The target is the beta subunit of integration host factor, a DNA-bending protein, here from a bacterium of the candidate phyla. The site is formed mainly by its strands and adjoining loops, with a helix at one edge, and is rich in arginine and lysine.

Target sequence: MNLRKEDIVRDIASETGLSMVETKAVVNAFMSKIIEGIRTGKRIELRGFGVFTSRMRKERVARNPKTGKKLNVPACMVPVFKPSKTLRKTVGSKH

The starting design is a minibinder of 84 residues in three helices: SEYYLEPIVYDMLDEAERLIEIAEYDAAEEDNEERKKRNKATLKILKEIIDYVYKELKKDEVNFSKLKSIVESIIAILNAILAQ

Predicted starting complex, target first:
């Protein structure tokens, strides 16, 4: 069972009394702000939920399995979500 | 001879660094000043050990089994911090 964006938009519109058009616009704008924040090196903190940001994944050594030669895999930036303690406790308590 | 462990150690280091960042976020929001200081001090030590492991991985002769055990211990400590 997967919730998709359209399902979430529909539920929000129903709960708030907003139209589907208005709700979809707000949800899309919210997602765009997170994407833009990450792309520009910002930290998007949503208290009680978590933080969207990026981190540097450090360089590593890999080896060619056939020749054993070392390869240097360079560092790169990766997007990350840091869940709040509240969110982690909510998920953990379901077991 | 233990080259199959090399990518495993790197993956575990990446996970440890991810957990460090979550724990730093928790520490910044911690209201108990004594716990905040203790957790920040622990994280500083763990980051130093992580740096040591990265340096050891770049040497010509690497004890991957030893480094794996070190990183396992780091992750266990981090999971304990995050479970508080």
């Amino acid at each position: 069972m997967n919730l998709r964006k359209e399902d979430i938009v529909r539920d929000i519109a129903s709960e708030t009394g907003l139209s589907m058009v208005e709700t979809k616009a707000v949800v899309n704008a919210f997602m765009s702000k997170i994407i833009e924040g990450i792309r520009t090196g910002k930290r998007i903190e949503l208290r009680g939920f978590g933080v969207f940001t990026s981190r540097m994944r450090k360089e590593r050594v890999a080896r060619n399995p056939k020749t054993g030669k070392k390869l240097n895999v360079p560092a790169c930036m990766v997007p990350v979500f840091k869940p709040s303690k509240t969110l982690r406790k909510t998920v953990g308590s379901k077991h | 001879s233990e080259y199959y462990l090399e990518p495993i150690v790197y993956d575990m280091l990446d996970e440890a660094e991810r957990l460090i960042e979550i724990a730093e976020y928790d520490a910044a929001e911690e209201d108990n000043e004594e716990r905040k200081k203790r957790n920040k001090a622990t994280l500083k030590i763990l980051k130093e050990i992580i740096d040591y492991v990265y340096k050891e991985l770049k040497k010509d002769e690497v004890n991957f089994s030893k480094l794996k055990s070190i990183v396992e211990s780091i992750i266990a400590i981090l999971n304990a911090i995050l479970a508080q």

Its first helix makes most of the contacts, presenting acidic side chains and tyrosines to the target. All structures and binding effects described here come from computation, and none has been measured in a laboratory. Each variant is made from the best design so far, called the parent sequence, and compared with it.

What happens with K to Y at position 59 of the binder, together with F to W at position 64?

Result: Predicted binding is much weaker, and the parent sequence stays. Binder K59, in a loop, only grazes target K70, and binder F64, in the third helix, has no lasting contact with the target. The variant cannot be placed reliably, and these sparse contacts neither explain the loss nor show which replacement causes it.

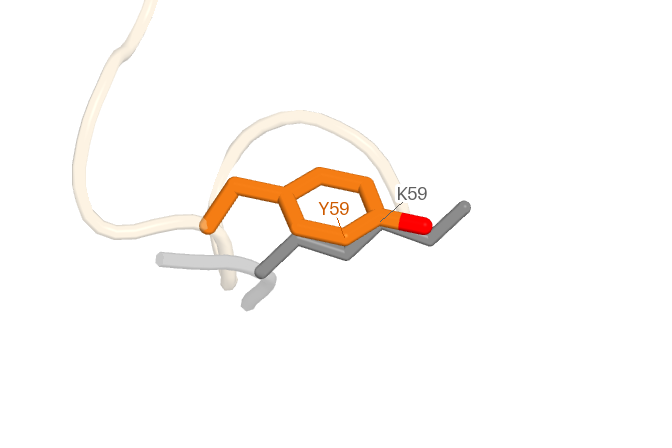
K to Y at position 59, with the old side chain gray and the new one orange; target residues, blue in close-ups, are too distant to appear here. Each close-up shows one of several predicted models, with close polar atoms joined by dashes; only those that persist from model to model count as bonds in the text.

How does E to K at position 6 affect the design?

Result: The replacement is predicted to be deleterious and is dropped. In the first helix, binder E6 rests against target V61 and forms a salt bridge with target R63. No dependable pose emerges for the variant, but a lysine here would probably be repelled by that arginine.

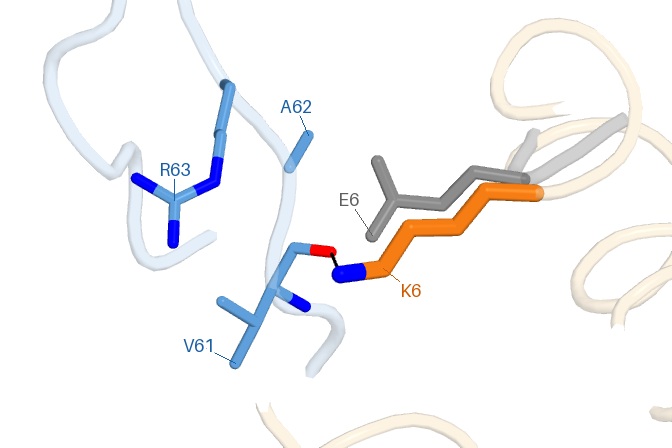
E to K at position 6, with target V61, A62 and R63.

What about Y to E at position 54, in the second helix?

Result: This variant comes out behind in the prediction, so the tyrosine stays. Binder Y54 lies against target K58. Glutamate could in principle pair with that lysine, but the modelled complex is too uncertain to show it. A ring lying along the lysine's hydrocarbon stem may be worth more here than an opposite charge.

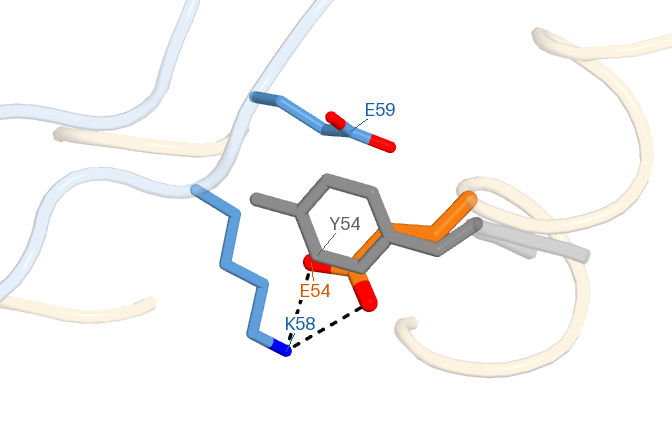
Y to E at position 54, beside target K58 and E59.

How does Y to I at position 54 fare alongside L to E at position 82?

Result: The variant is a much poorer predicted binder and is discarded. It gives up the aromatic ring against target K58, as well as a third-helix leucine that just brushes target R88, and it has no trustworthy pose. A second loss at position 54 fits a preference for tyrosine, although the replacement at position 82 may contribute.

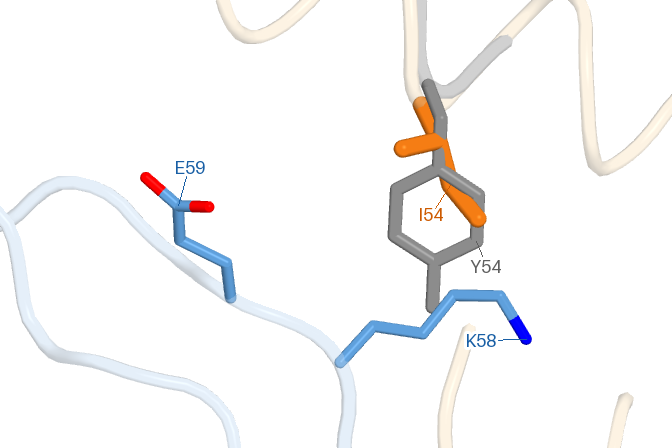
Y to I at position 54, with target K58 and E59.

Does D to E at position 11 make a difference?

Result: The design is predicted to bind worse, and aspartate is retained. Binder D11, in the first helix, forms a salt bridge with target R60. Glutamate keeps the charge and adds one methylene group, so length or flexibility may be the problem. Without a reliable structure for the variant, that remains an inference.

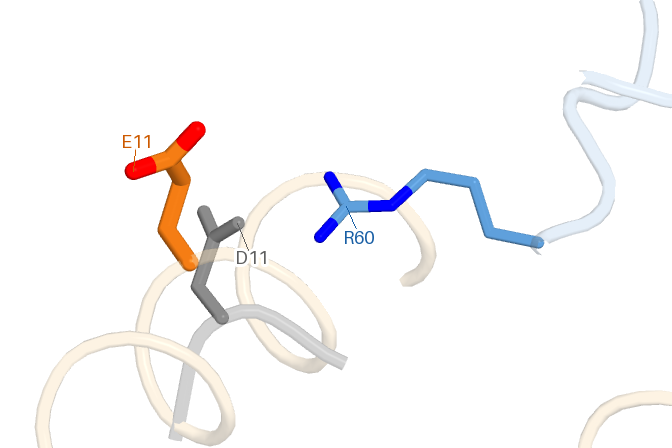
D to E at position 11, next to target R60.

What follows from D to S at position 11 with E to V at position 21?

Result: Predicted binding is weaker, and neither replacement is kept. Two acidic groups leave the first helix: D11, paired with target R60, and E21, which lies against target R55 and K82 and forms a salt bridge with the latter. The variant's placement is uncertain. Losing negative charge opposite a basic surface is a plausible cause, but the two effects cannot be separated.

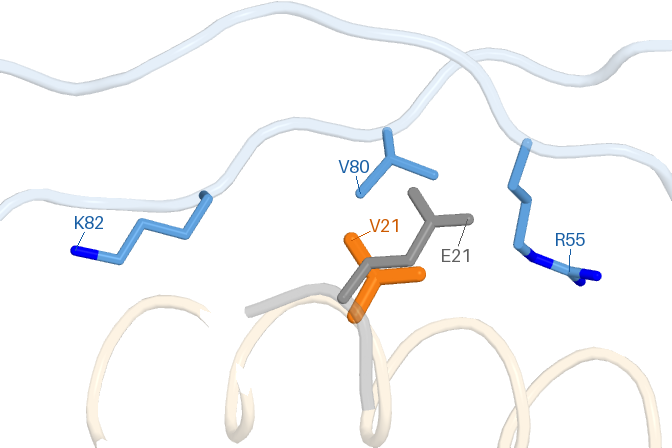
E to V at position 21, with target R55, V80 and K82.

What is the effect of I to V at position 22 plus Y to E at position 25?

Result: The pair is predicted to be beneficial, and this variant becomes the parent sequence. In the first helix, the smaller V22 preserves the isoleucine's contact with target K82. Where binder Y25 lay against target V51 and S84, E25 forms salt bridges with target R43 and K82 and also nestles against that lysine. At the binder's end, Q84 gains a backbone hydrogen bond with target K89. The new charge pairs are a likely source of the gain, though neither replacement is tested alone.

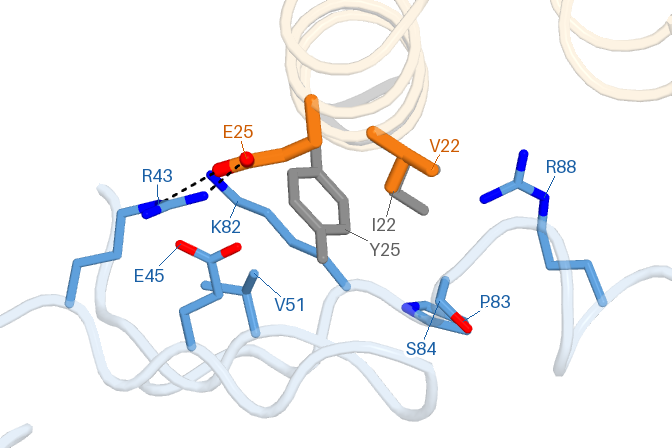
Y to E at position 25 and I to V at position 22, with target residues including R43, V51, K82 and S84.

How does the design respond to E to F at position 17 and K to E at position 59?

Result: It falls far behind in the prediction, and the parent sequence stands. Binder E17, in the first helix, touches target K58 and forms a salt bridge with it, while binder K59 makes only glancing contact with target K70. No convincing pose is found. The bulky ring, the charge reversal in the loop, or both could be responsible; this is the second large loss involving position 59, each time with another replacement present.

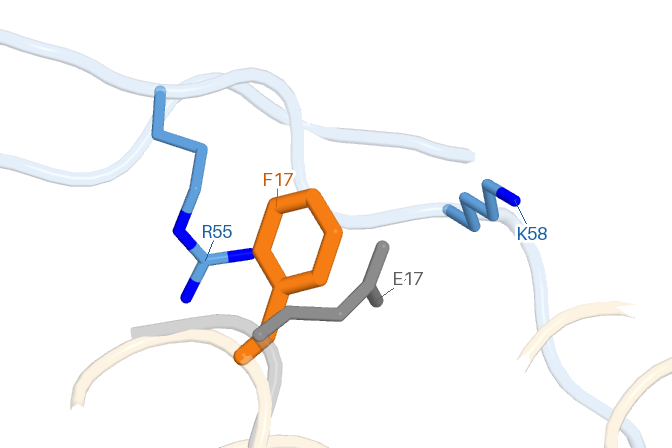
E to F at position 17, near target R55 and K58.

What does E to V at position 6 do?

Result: Predicted binding is stronger, and V6 is carried forward. The glutamate's salt bridge with target R63 and its contact with target V61 give way to valine packing against R63. Elsewhere, binder Y3 gains contact with target P65, and binder E17 and E21 gain salt bridges with target R55, while a backbone hydrogen bond between binder D14 and that arginine disappears. Taken with the earlier lysine, this suggests that a compact nonpolar group suits the spot beside target R63 better than either charged residue, perhaps by letting the helix settle differently.

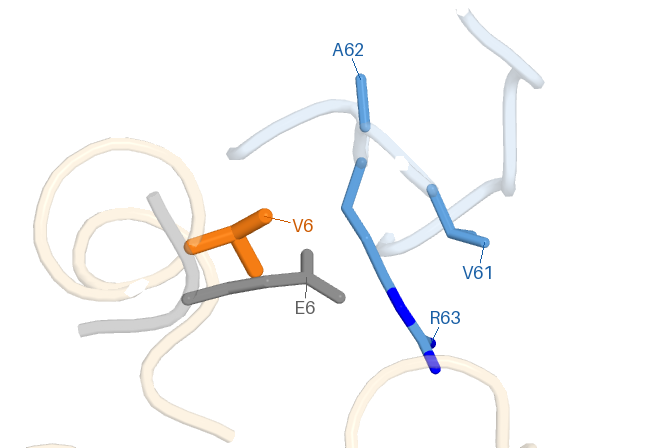
E to V at position 6, with target V61, A62 and R63.

Where do D to I at position 14 and R to Y at position 18 lead?

Result: The variant is a poorer predicted binder and is set aside. Both positions are in the first helix. Binder I14 leans on target R57 as the aspartate did. Binder R18 only skimmed target V80, F81 and P83, whereas Y18 packs against V80 and hydrogen bonds to the backbone of F81. Meanwhile, the salt bridge from binder D11 to target R60 is lost. Removing an acid from this basic neighbourhood may outweigh the tyrosine's new contacts, but the cause is not isolated.

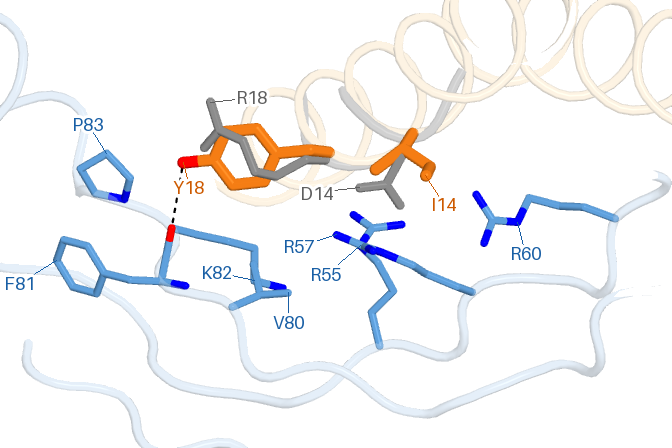
R to Y at position 18 and D to I at position 14, with target residues including R57, R60, V80 and F81.

And E to I at position 17 combined with R to N at position 18?

Result: This combination comes out ahead in the prediction and becomes the parent sequence. Binder E17 had salt bridges with target R55 and K58; I17 instead packs against R55. Binder N18 hydrogen bonds to the same arginine, replacing the faint contacts of R18. Binder Y10 loses its packing against target V61, and binder D11 its salt bridge with target R60, so that bridge appears dispensable here. Giving target R55 both a nonpolar neighbour and a polar partner may help, as may removing a positive charge from the binder. The credit belongs to the pair.

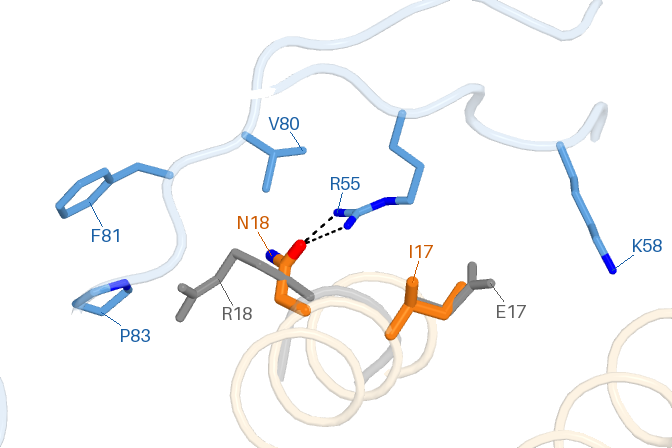
E to I at position 17 and R to N at position 18, with target R55, K58, V80, F81 and P83.

What comes of E to L at position 2 with K to A at position 37?

Result: The replacements are predicted to be neutral and are not adopted. Neither binder position 2, in a loop, nor position 37, in the second helix, keeps contact with the target before or after. Binder Y10 regains its packing against target V61, with no evident benefit.

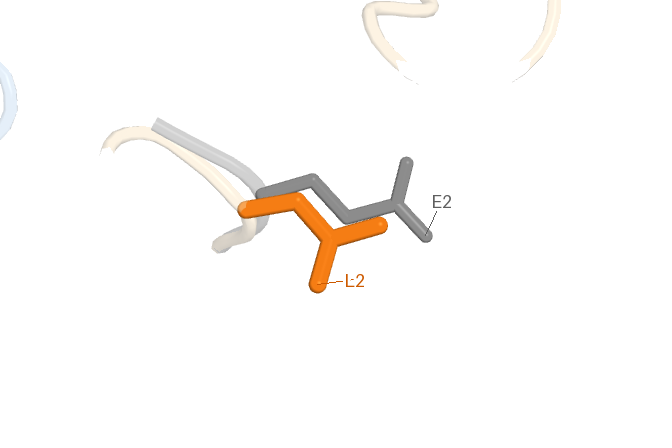
E to L at position 2, with no target residue near enough to draw.

How does E to K at position 29 turn out?

Result: The variant is predicted to bind far worse, so glutamate remains. Binder E29, in the first helix, sits near the like charge of target E45, which might make lysine look attractive. Yet K29 finds no steady partner, and the binder shifts on the target. Binder Y3 loses contact with target P65 and T67, and binder N18 loses its hydrogen bond to target R55. The site's overall positive charge may matter more than one acidic neighbour; in the starting design, E29 paired with target R47.

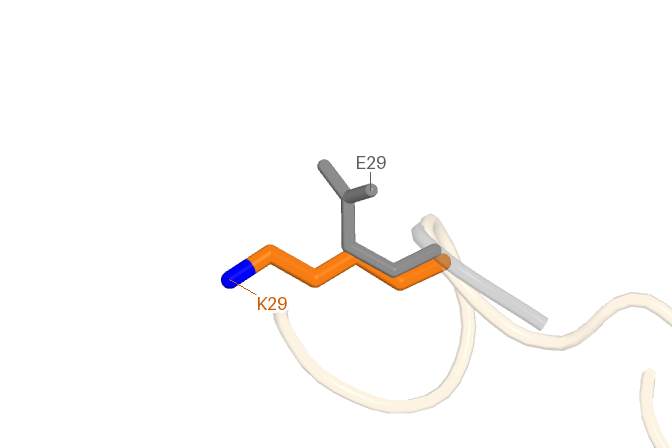
E to K at position 29, with the old binder laid onto the new pose and no target residue close enough to show.

What happens with D to W at position 26?

Result: Tryptophan is predicted to be deleterious and is not kept. Binder D26, in the first helix, forms a salt bridge with target R88. W26 spreads over target S84, K85 and R88 and hydrogen bonds to the backbone of target P83. At the other end of the helix, binder Y3 trades target T67 and G68 for A62 and N64, and binder V6 moves from target R63 to A62. The added surface apparently does not repay the lost charge pair and these rearrangements.

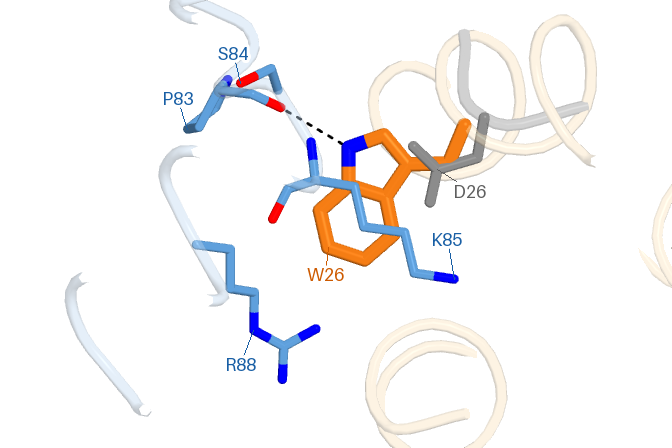
D to W at position 26, with target P83, S84, K85 and R88.

What if E to K at position 29 is joined by S to K at position 65?

Result: Predicted binding is much weaker, and the parent sequence is unchanged. Binder S65, in the third helix, has no stable target contact, and the variant cannot be positioned with confidence. Since lysine in place of binder E29, near target E45, causes a large predicted loss on its own, it probably accounts for much of this one.

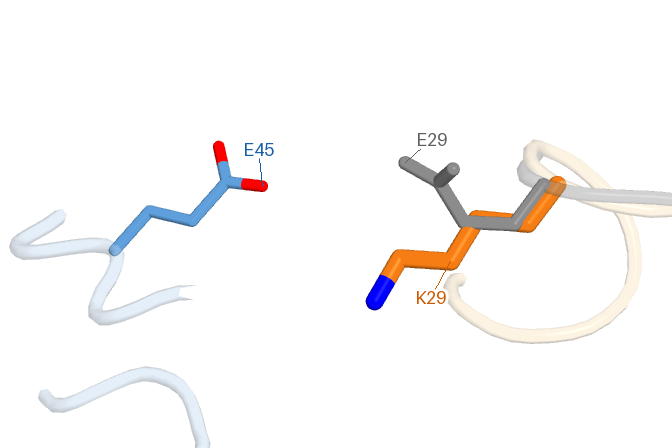
E to K at position 29, with the variant laid onto the earlier design's pose beside target E45.

How do K to E at position 55 and A to K at position 80 affect the design?

Result: Predicted binding is about the same, and the parent sequence is retained. These binder positions, in the second and third helices, make no persistent target contact in either form. The salt bridge between binder K58 and target E59 disappears without a clear net cost.

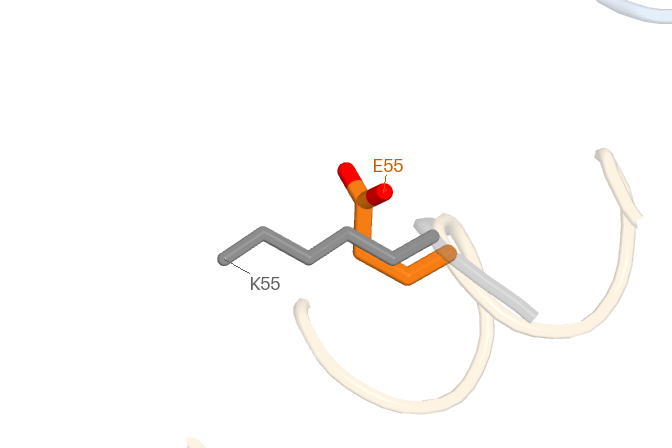
K to E at position 55, with no target residue within drawing distance.

Which design is best overall?

It is the variant carrying E to V at position 6, E to I at position 17, R to N at position 18, I to V at position 22 and Y to E at position 25. It is a far better predicted binder than the starting design, and its interface is modelled with confidence.

Final sequence: SEYYLVPIVYDMLDEAINLIEVAEEDAAEEDNEERKKRNKATLKILKEIIDYVYKELKKDEVNFSKLKSIVESIIAILNAILAQ

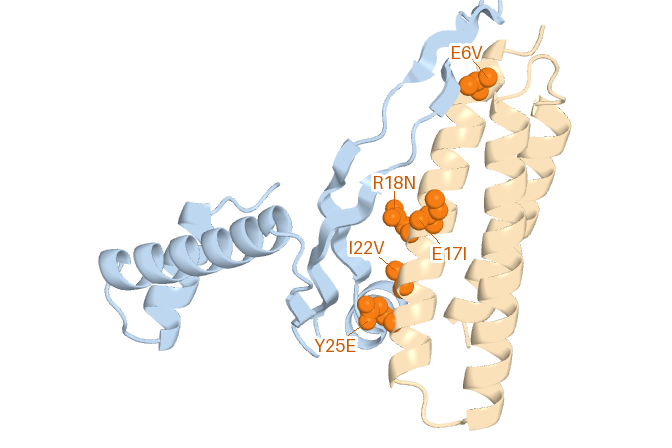
The whole final complex, with the target pale blue, the binder pale orange and the side chains that differ from the start as orange spheres.

What does this target want from a binder?

The predictions favor a first helix that meets the target's basic residues with well-placed acids. In the final model, binder D14 pairs with target R60, binder E21 with target R55, binder E25 with target R43 and K82, and binder D26 with target R88.

They also favor uncharged side chains packed against those long basic residues: valine at binder position 6 against target R63, isoleucine at 17 against target R55, and valine at 22 against target K82 and R88. Asparagine at 18 adds a hydrogen bond to target R55. Of the retained replacements, only V6 is tested alone. Binder tyrosines complete the packing, with Y3 on target R63 and the following loop, Y10 on target R60 and Y54 on target K58. Binder K58, K59, D60 and F64 add contacts around target E59, R63 and K70.

The predictions disfavor lysine at binder positions 6 and 29, lengthening D11 to glutamate, exchanging D26 for tryptophan, and giving up Y54. Paired replacements that remove D14, E21 or K59 also fare worse, though individual blame is uncertain, while those at the noncontacting positions 2, 37, 55 and 80 bring no predicted gain.